The target is an RNA methyltransferase from Actinomycetota: MAYDEDLAHRVRELLSGEQGVEEKPMFGGLAFLVDGNMAVVVSGQGGLMVRVRPEETAKLLSREHVAPMVMRGRQMRGWLRVSSAGLETKRQLRPWVSRGMDYARSLPPKERGYASRRGRRSS

The starting design is a 67-residue minibinder: MTVEEKVEKLEDILIEASENEELSHLLEPAIMYYSSPGNKEEFVKMVIEEFKEEGLEEYLKELEENQ

The predicted pose of the binder on its target:
């Protein structure tokens, strides 16, 4: 299954003025990274995977439309799934995208094997 | 070893590495995989490439010995 292209377009529009943003399609999903750190993922199963402060994970799980990311029976701190029903409007979507971006920007920048990230500063 | 066994070993490696918050980004391939489960061989390849790009090949020694 491919990711929700309408949701991806809406996320992309919200981020169009942001610097350091890269898109990475993988496994039928589309990740948005800032300075090499993954911020949000448009899921191929619908909805959005959002990176959050690890200490905020438990609090945010009490919100409607929010579920944990689970791997090998463990709830992964710092990652949440937000279902499509909680992302239908820009008013609903923007806060989640902003939260993921804000946390990802707070992390040390990652230098990766992607095309030269350093060329940005010469524009 | 089977691709399923490789996936399980990589998941254990990722959980262990991610306990170091500076390495938490290494979970990113798993986040992508679990958000849209797909080809396990592609997942294995992607995780291996990520560790190599980070200079963390020593985490992969057990896996590489079975290749």

All structures and binding effects here are model predictions, so experiments might show something different.

The first candidate changes the binder's Tyr33 to Met and Tyr34 to Ile in helix 2, and Glu42 to Ile in helix 3. It is predicted to bind more weakly than the starting design, which remains the current lead. Originally, Tyr33 and Glu42 touch target Phe27, while Tyr34 lies against target Met69 and Met71. The candidate cannot be placed reliably, but losing broad aromatic surfaces may be costly.

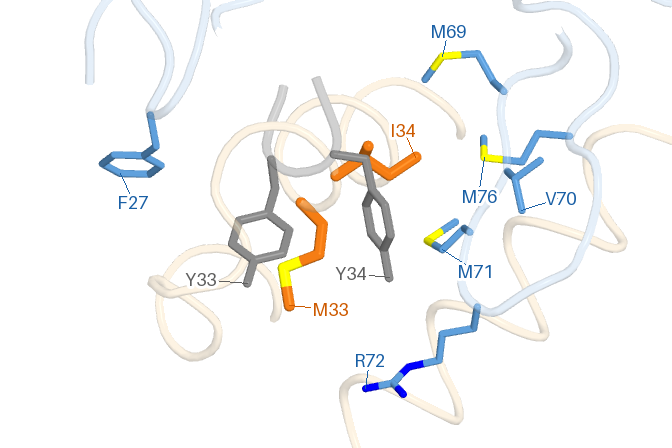
Tyr34 to Ile and Tyr33 to Met, with old side chains gray, new ones orange, and target residues including Phe27, Met69 and Met71 blue. Here and below, any dashes link polar atoms that lie close in one sampled model; only those that persist from model to model count as bonds in the text.

Changing Asp12 to Phe in helix 1, with His25 to Asn and Glu28 to Phe in helix 2, leaves predicted binding about the same. Salt bridges to target Arg72, Arg51 and Arg112 disappear, while Phe12 rests on target Arg72 and Phe28 on target Lys24, Met26 and Met38. New packing may offset the lost charge pairs. The mutations are not kept.

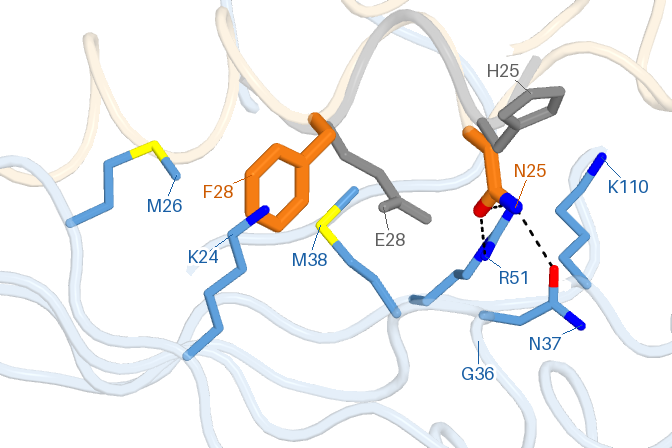
Glu28 to Phe and His25 to Asn near target Lys24, Met26, Met38 and Lys110.

With Glu11 to Lys, His25 to Tyr and Glu28 to Tyr, the binder is predicted to bind more weakly. Its placement is uncertain, but Glu11 in helix 1 normally pairs with target Arg72, which a lysine could repel.

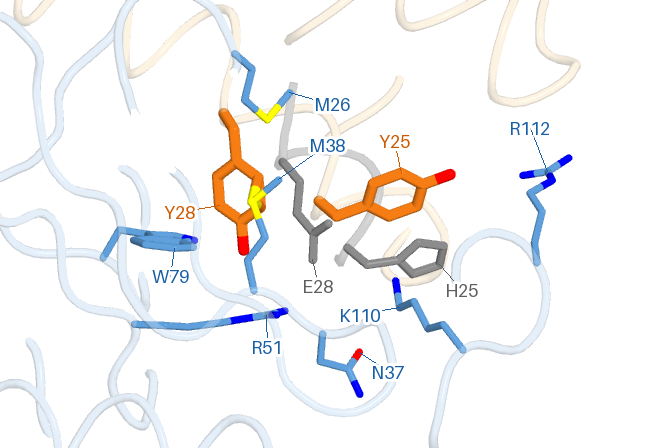
Glu28 to Tyr and His25 to Tyr beside target Met38, Arg51 and Lys110.

Combining Glu28 to Phe, Tyr34 to Phe and Glu42 to Asp weakens predicted binding, and no dependable structure emerges. Phe28 was tolerated earlier, so suspicion falls on the combination, the missing hydroxyl at position 34, or the shorter acid beside target Phe27.

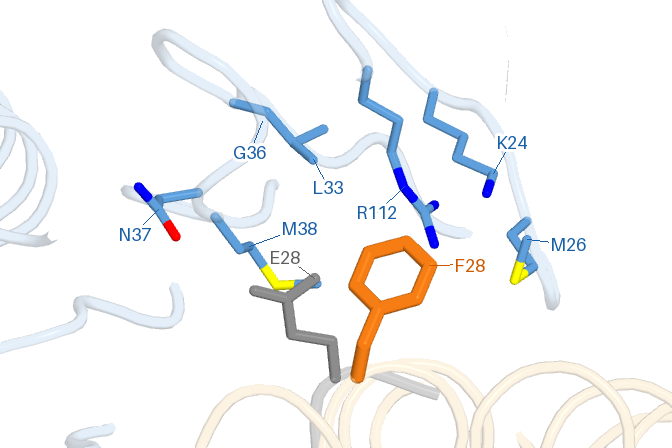
Glu28 to Phe with target Met26, Met38 and Arg112.

A candidate carrying Glu8 to Asp, Glu11 to Ala and Tyr33 to Leu is predicted to bind more weakly. Its contacts are unresolved. However, alanine cannot keep Glu11's salt bridge to target Arg72, and leucine offers target Phe27 no aromatic partner.

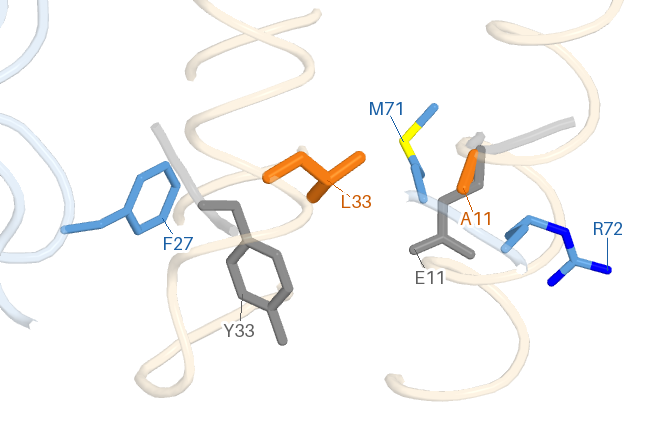
Glu11 to Ala and Tyr33 to Leu, overlaid on the current lead's pose, near target Phe27, Met71 and Arg72.

Mutating Ile15 to Gln, His25 to Asp and Ser35 to Met gives weaker predicted binding, without a trustworthy arrangement. In the current lead, Ile15 in helix 1 contacts target Met71, Arg72 and Arg74, and the backbone of Ser35 in helix 2 hydrogen-bonds to target Ser43. Glutamine may suit that packing poorly, and methionine may obstruct the backbone's close approach.

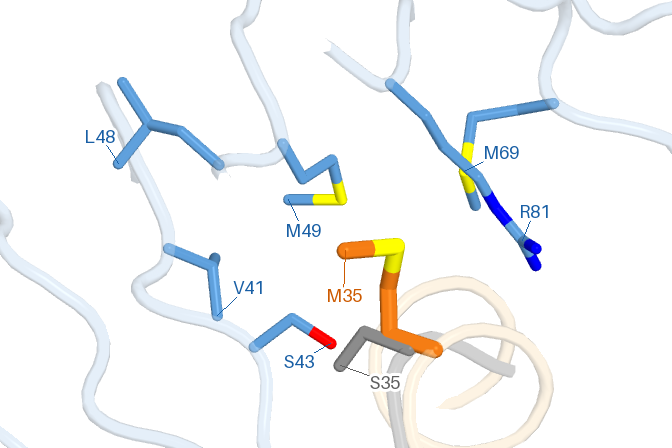
Ser35 to Met among target Val41, Ser43 and Met49.

Asp12 to Glu, Met32 to Phe and Phe43 to Trp together yield a candidate predicted to bind more weakly. Met32 in helix 2 already nestles among target Met26, Phe27, Gly29, Ala31, Met38 and Val41, and Phe43 in helix 3 meets the same Phe27. Larger rings may crowd this area, though their positions cannot be established.

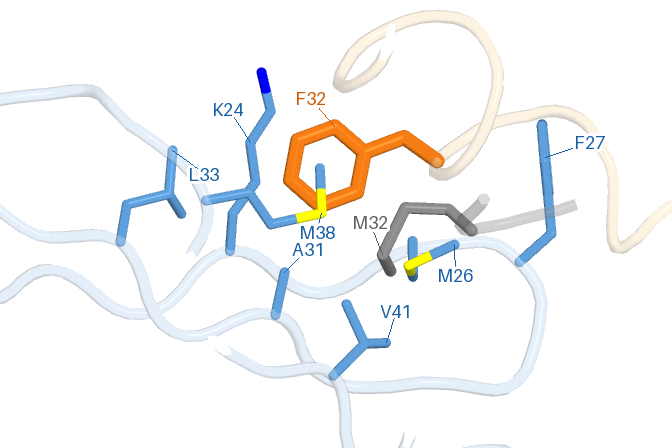
Met32 to Phe amid target Met26, Phe27, Met38 and Val41.

Changing His25 to Ser, along with Met46 to Glu and Glu53 to Thr in helix 3, makes little difference to predicted binding. Position 25 still touches target Lys110, and position 46 still touches target Met26 and Phe27, which may explain the tolerance. The current lead stays.

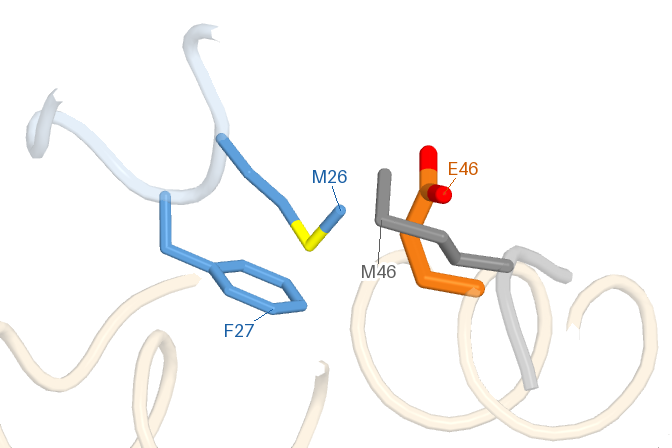
Met46 to Glu beside target Met26 and Phe27.

With Asp12 to Arg, Ser24 to Gln and Glu28 to Met, predicted binding is essentially unchanged. Position 12 lets go of target Arg72, and position 24 in helix 2 still only grazes target Arg51. Met28 gives up the glutamate's salt bridges but lies against target Lys24 and Met38, again suggesting that packing can substitute. None of these mutations is carried forward.

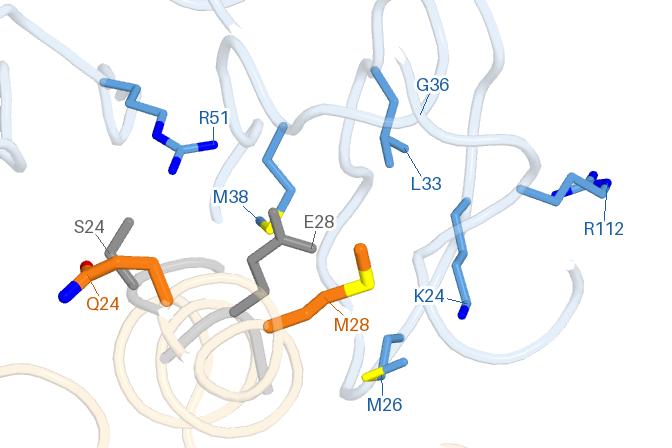
Glu28 to Met and Ser24 to Gln near target Lys24, Met38 and Arg51.

The candidate with Glu19 to Gln, Ile31 to His and Glu50 to Lys is predicted to bind more weakly, and its orientation is unclear. Ile31 in helix 2 sits against target Met38, Met69 and Trp79, a greasy patch that probably disfavors polar histidine. In helix 3, Lys50 reverses a charge that paired with target Arg112.

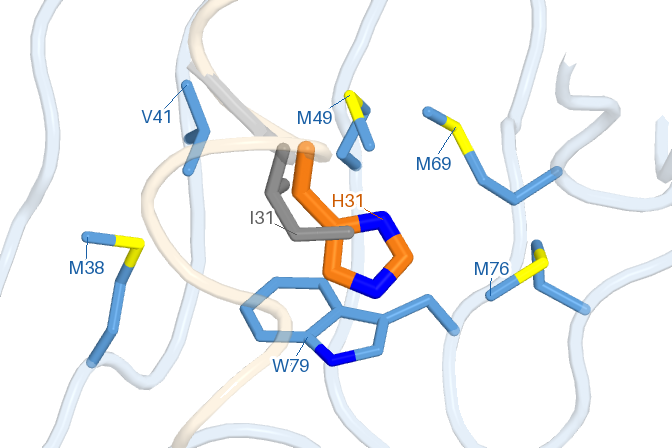
Ile31 to His among target Met38, Met69 and Trp79.

Introducing Ser24 to Trp, Ala30 to Glu and Ser35 to Leu, all in helix 2, weakens predicted binding. Ala30 originally touches target Met71, where a charge may be unwelcome, and leucine, like methionine before it, adds bulk near target Ser43. Without a reliable complex, both explanations are tentative.

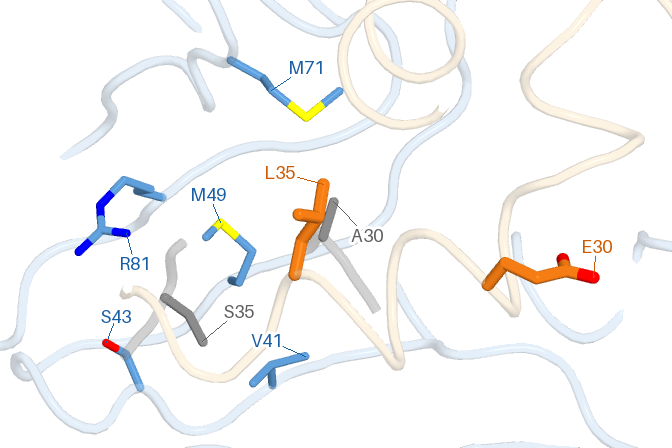
Ser35 to Leu and Ala30 to Glu, overlaid on the current lead's pose, near target Ser43 and Met71.

After Tyr34 to Ala, Phe43 to His and Glu53 to Phe, the binder is predicted to bind more weakly and has no well-defined position. Alanine removes the ring lying against target Met69 and Met71, while histidine gives target Phe27 a more polar neighbor. Either could erode hydrophobic packing.

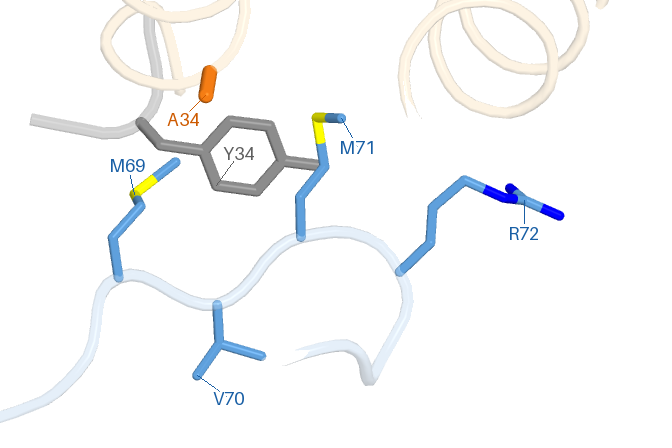
Tyr34 to Ala, overlaid on the current lead's pose, beside target Met69 and Met71.

A candidate with Ser24 to Gln, Met32 to Ala and Glu42 to Lys is predicted to bind far more tightly and becomes the current lead. Ala32 keeps only the contacts with target Met26 and Phe27, Lys42 still meets that Phe27, and Gln24 merely brushes target Arg51 and Arg77. Binder Glu8 gains packing against target Arg72. A small residue at position 32 may let helix 2 settle more comfortably, consistent with the earlier phenylalanine result, but no mutation can be credited alone.

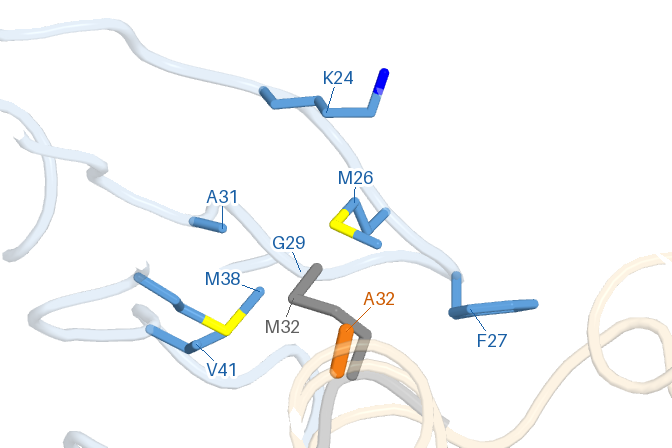
Met32 to Ala amid target Met26, Phe27, Met38 and Val41.

Adding Ala30 to Ile, Ser36 to Ala and Glu54 to Asp makes predicted binding far weaker. In the current lead, loop residue Ser36 hydrogen-bonds to the backbone of target Gly29 and Gly44. Alanine lacks the hydroxyl for this and touches only target Gly28, while neighboring binder Ser35 loses its packing against target Ser43. These losses plausibly outweigh Ile30's fuller contact with target Met71.

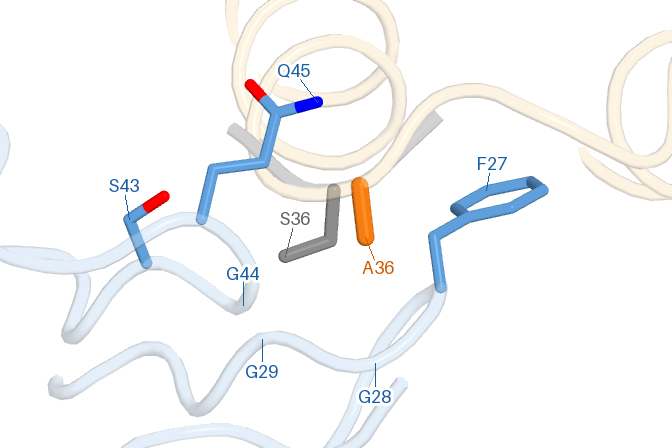
Ser36 to Ala near target Gly28, Gly29 and Gly44.

With Pro29 to Ile, Ile31 to Val and Gly38 to Lys, the binder is predicted to bind more tightly, and all three join the current lead. Pro29 scarcely reached target Phe27, whereas Ile29 rests on target Tyr114; replacing proline may also steady helix 2. Val31 retains the contacts with target Met38, Met49, Met69 and Trp79, and loop residue Lys38 makes no lasting contact. The gain comes despite binder Glu11 losing its salt bridge to target Arg72.

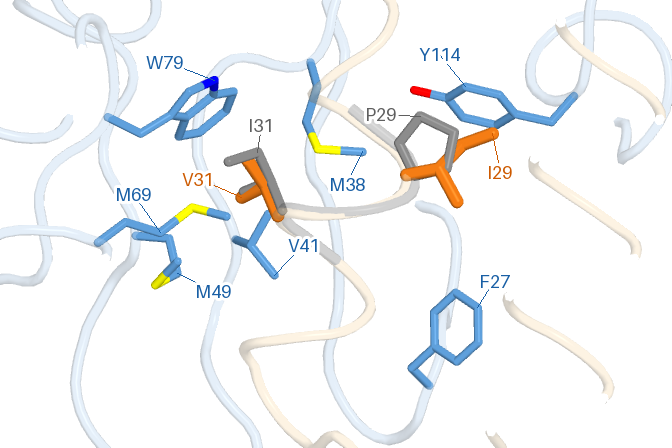
Ile31 to Val and Pro29 to Ile with target Met38, Met49, Trp79 and Tyr114.

Glu8 to Gln, Val31 to Tyr and Glu53 to Gln produce a candidate predicted to bind far more weakly, with no credible placement. Tyrosine may be too large for the hydrophobic site that holds Val31, and neutral Gln8 in helix 1 cannot keep the salt bridge to target Arg72.

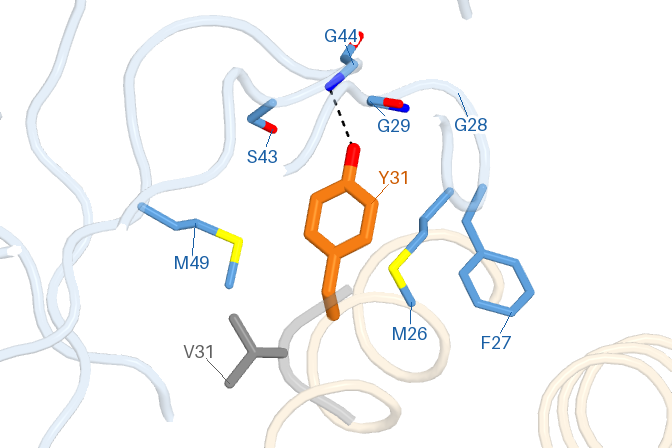
Val31 to Tyr with target Phe27, Ser43 and Met49.

Mutating Glu8 to Asp, Leu27 to Phe and Glu54 to Asp greatly weakens predicted binding. Position 27 in helix 2 extends its reach from target Met76 to Met69, Met71 and Trp79. Yet binder Val31 loses target Met49, binder Ser35 loses its backbone bond to target Gly44, and position 54 in helix 3 loses target Arg112. The larger ring may gain local packing while shifting the rest of the interface.

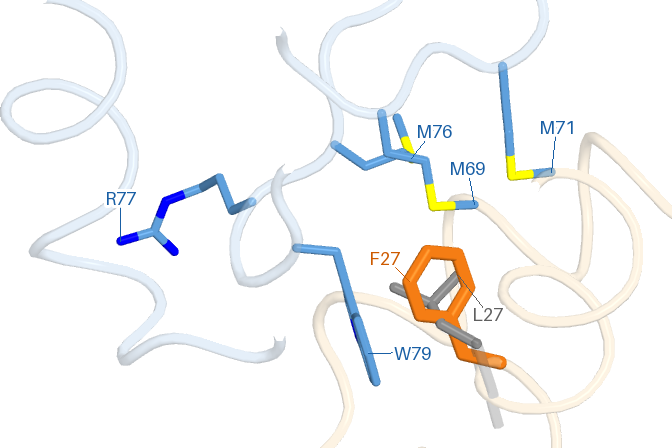
Leu27 to Phe among target Met69, Met71, Met76 and Trp79.

The candidate bearing Glu28 to His, Ser35 to His and Glu54 to Gln is predicted to bind far more weakly. In the current lead, Glu28 pairs with target Arg51 and hydrogen-bonds to target Tyr114 and the Met38 backbone, while Ser35's backbone bonds to target Ser43, Gly44 and Gln45. Histidines could disturb both networks, although the new geometry is uncertain.

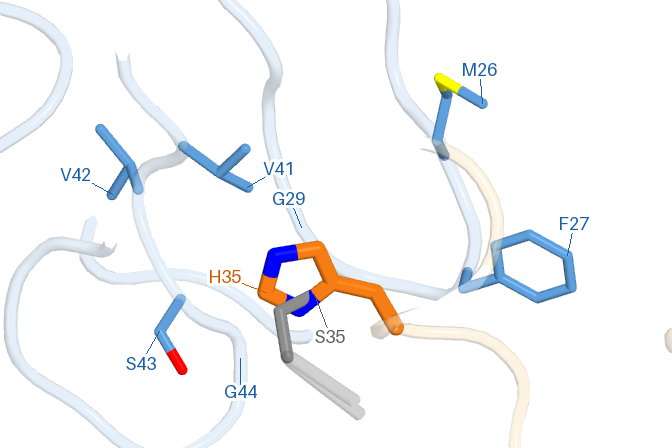
Ser35 to His, overlaid on the current lead's pose, near target Val41, Ser43 and Gly44.

The best design carries Ser24 to Gln, Pro29 to Ile, Ile31 to Val, Met32 to Ala, Gly38 to Lys and Glu42 to Lys. It has a confidently modelled interface and is predicted to bind far more tightly than the starting design.

Its sequence is: MTVEEKVEKLEDILIEASENEELQHLLEIAVAYYSSPKNKEKFVKMVIEEFKEEGLEEYLKELEENQ

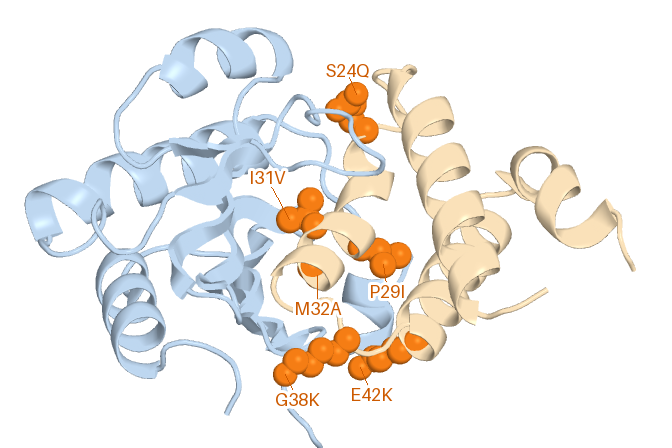
The whole final complex, with the target pale blue, the binder pale orange and side chains that differ from the start as orange spheres.

Against this target, the predictions favor a binder whose second helix fits closely, with compact side chains at its center. Because every candidate combines mutations, the preferences at individual positions are inferences. Position 31 suits valine or isoleucine against target Met38, Met49, Met69 and Trp79, and position 32 suits alanine beside target Met26 and Phe27. Serine at 35 leaves room for backbone hydrogen bonds to target Ser43 through Gln45, while serine at 36 offers a hydroxyl to the target's backbone.

Around this center, the predictions favor nonpolar packing. Binder Tyr33, Lys42, Phe43 and Met46 gather around target Phe27, binder Ile15, Ala30 and Tyr34 cover target Met71, and binder Ile29 meets target Tyr114. Acids at binder positions 8, 11 and 12 complement target Arg72, and binder Glu28 complements target Arg51, although the salt bridges from 12 and 28 appear replaceable in the starting design.

The changes to avoid are those that accompany weaker predicted binding: rings at positions 27, 31 or 32, larger residues at 30 or 35, loss of the hydroxyl at 36, replacement of Tyr33, Tyr34 or Phe43, and shortening of Glu54. Preserving the close fit of helix 2 appears to matter more than adding contacts.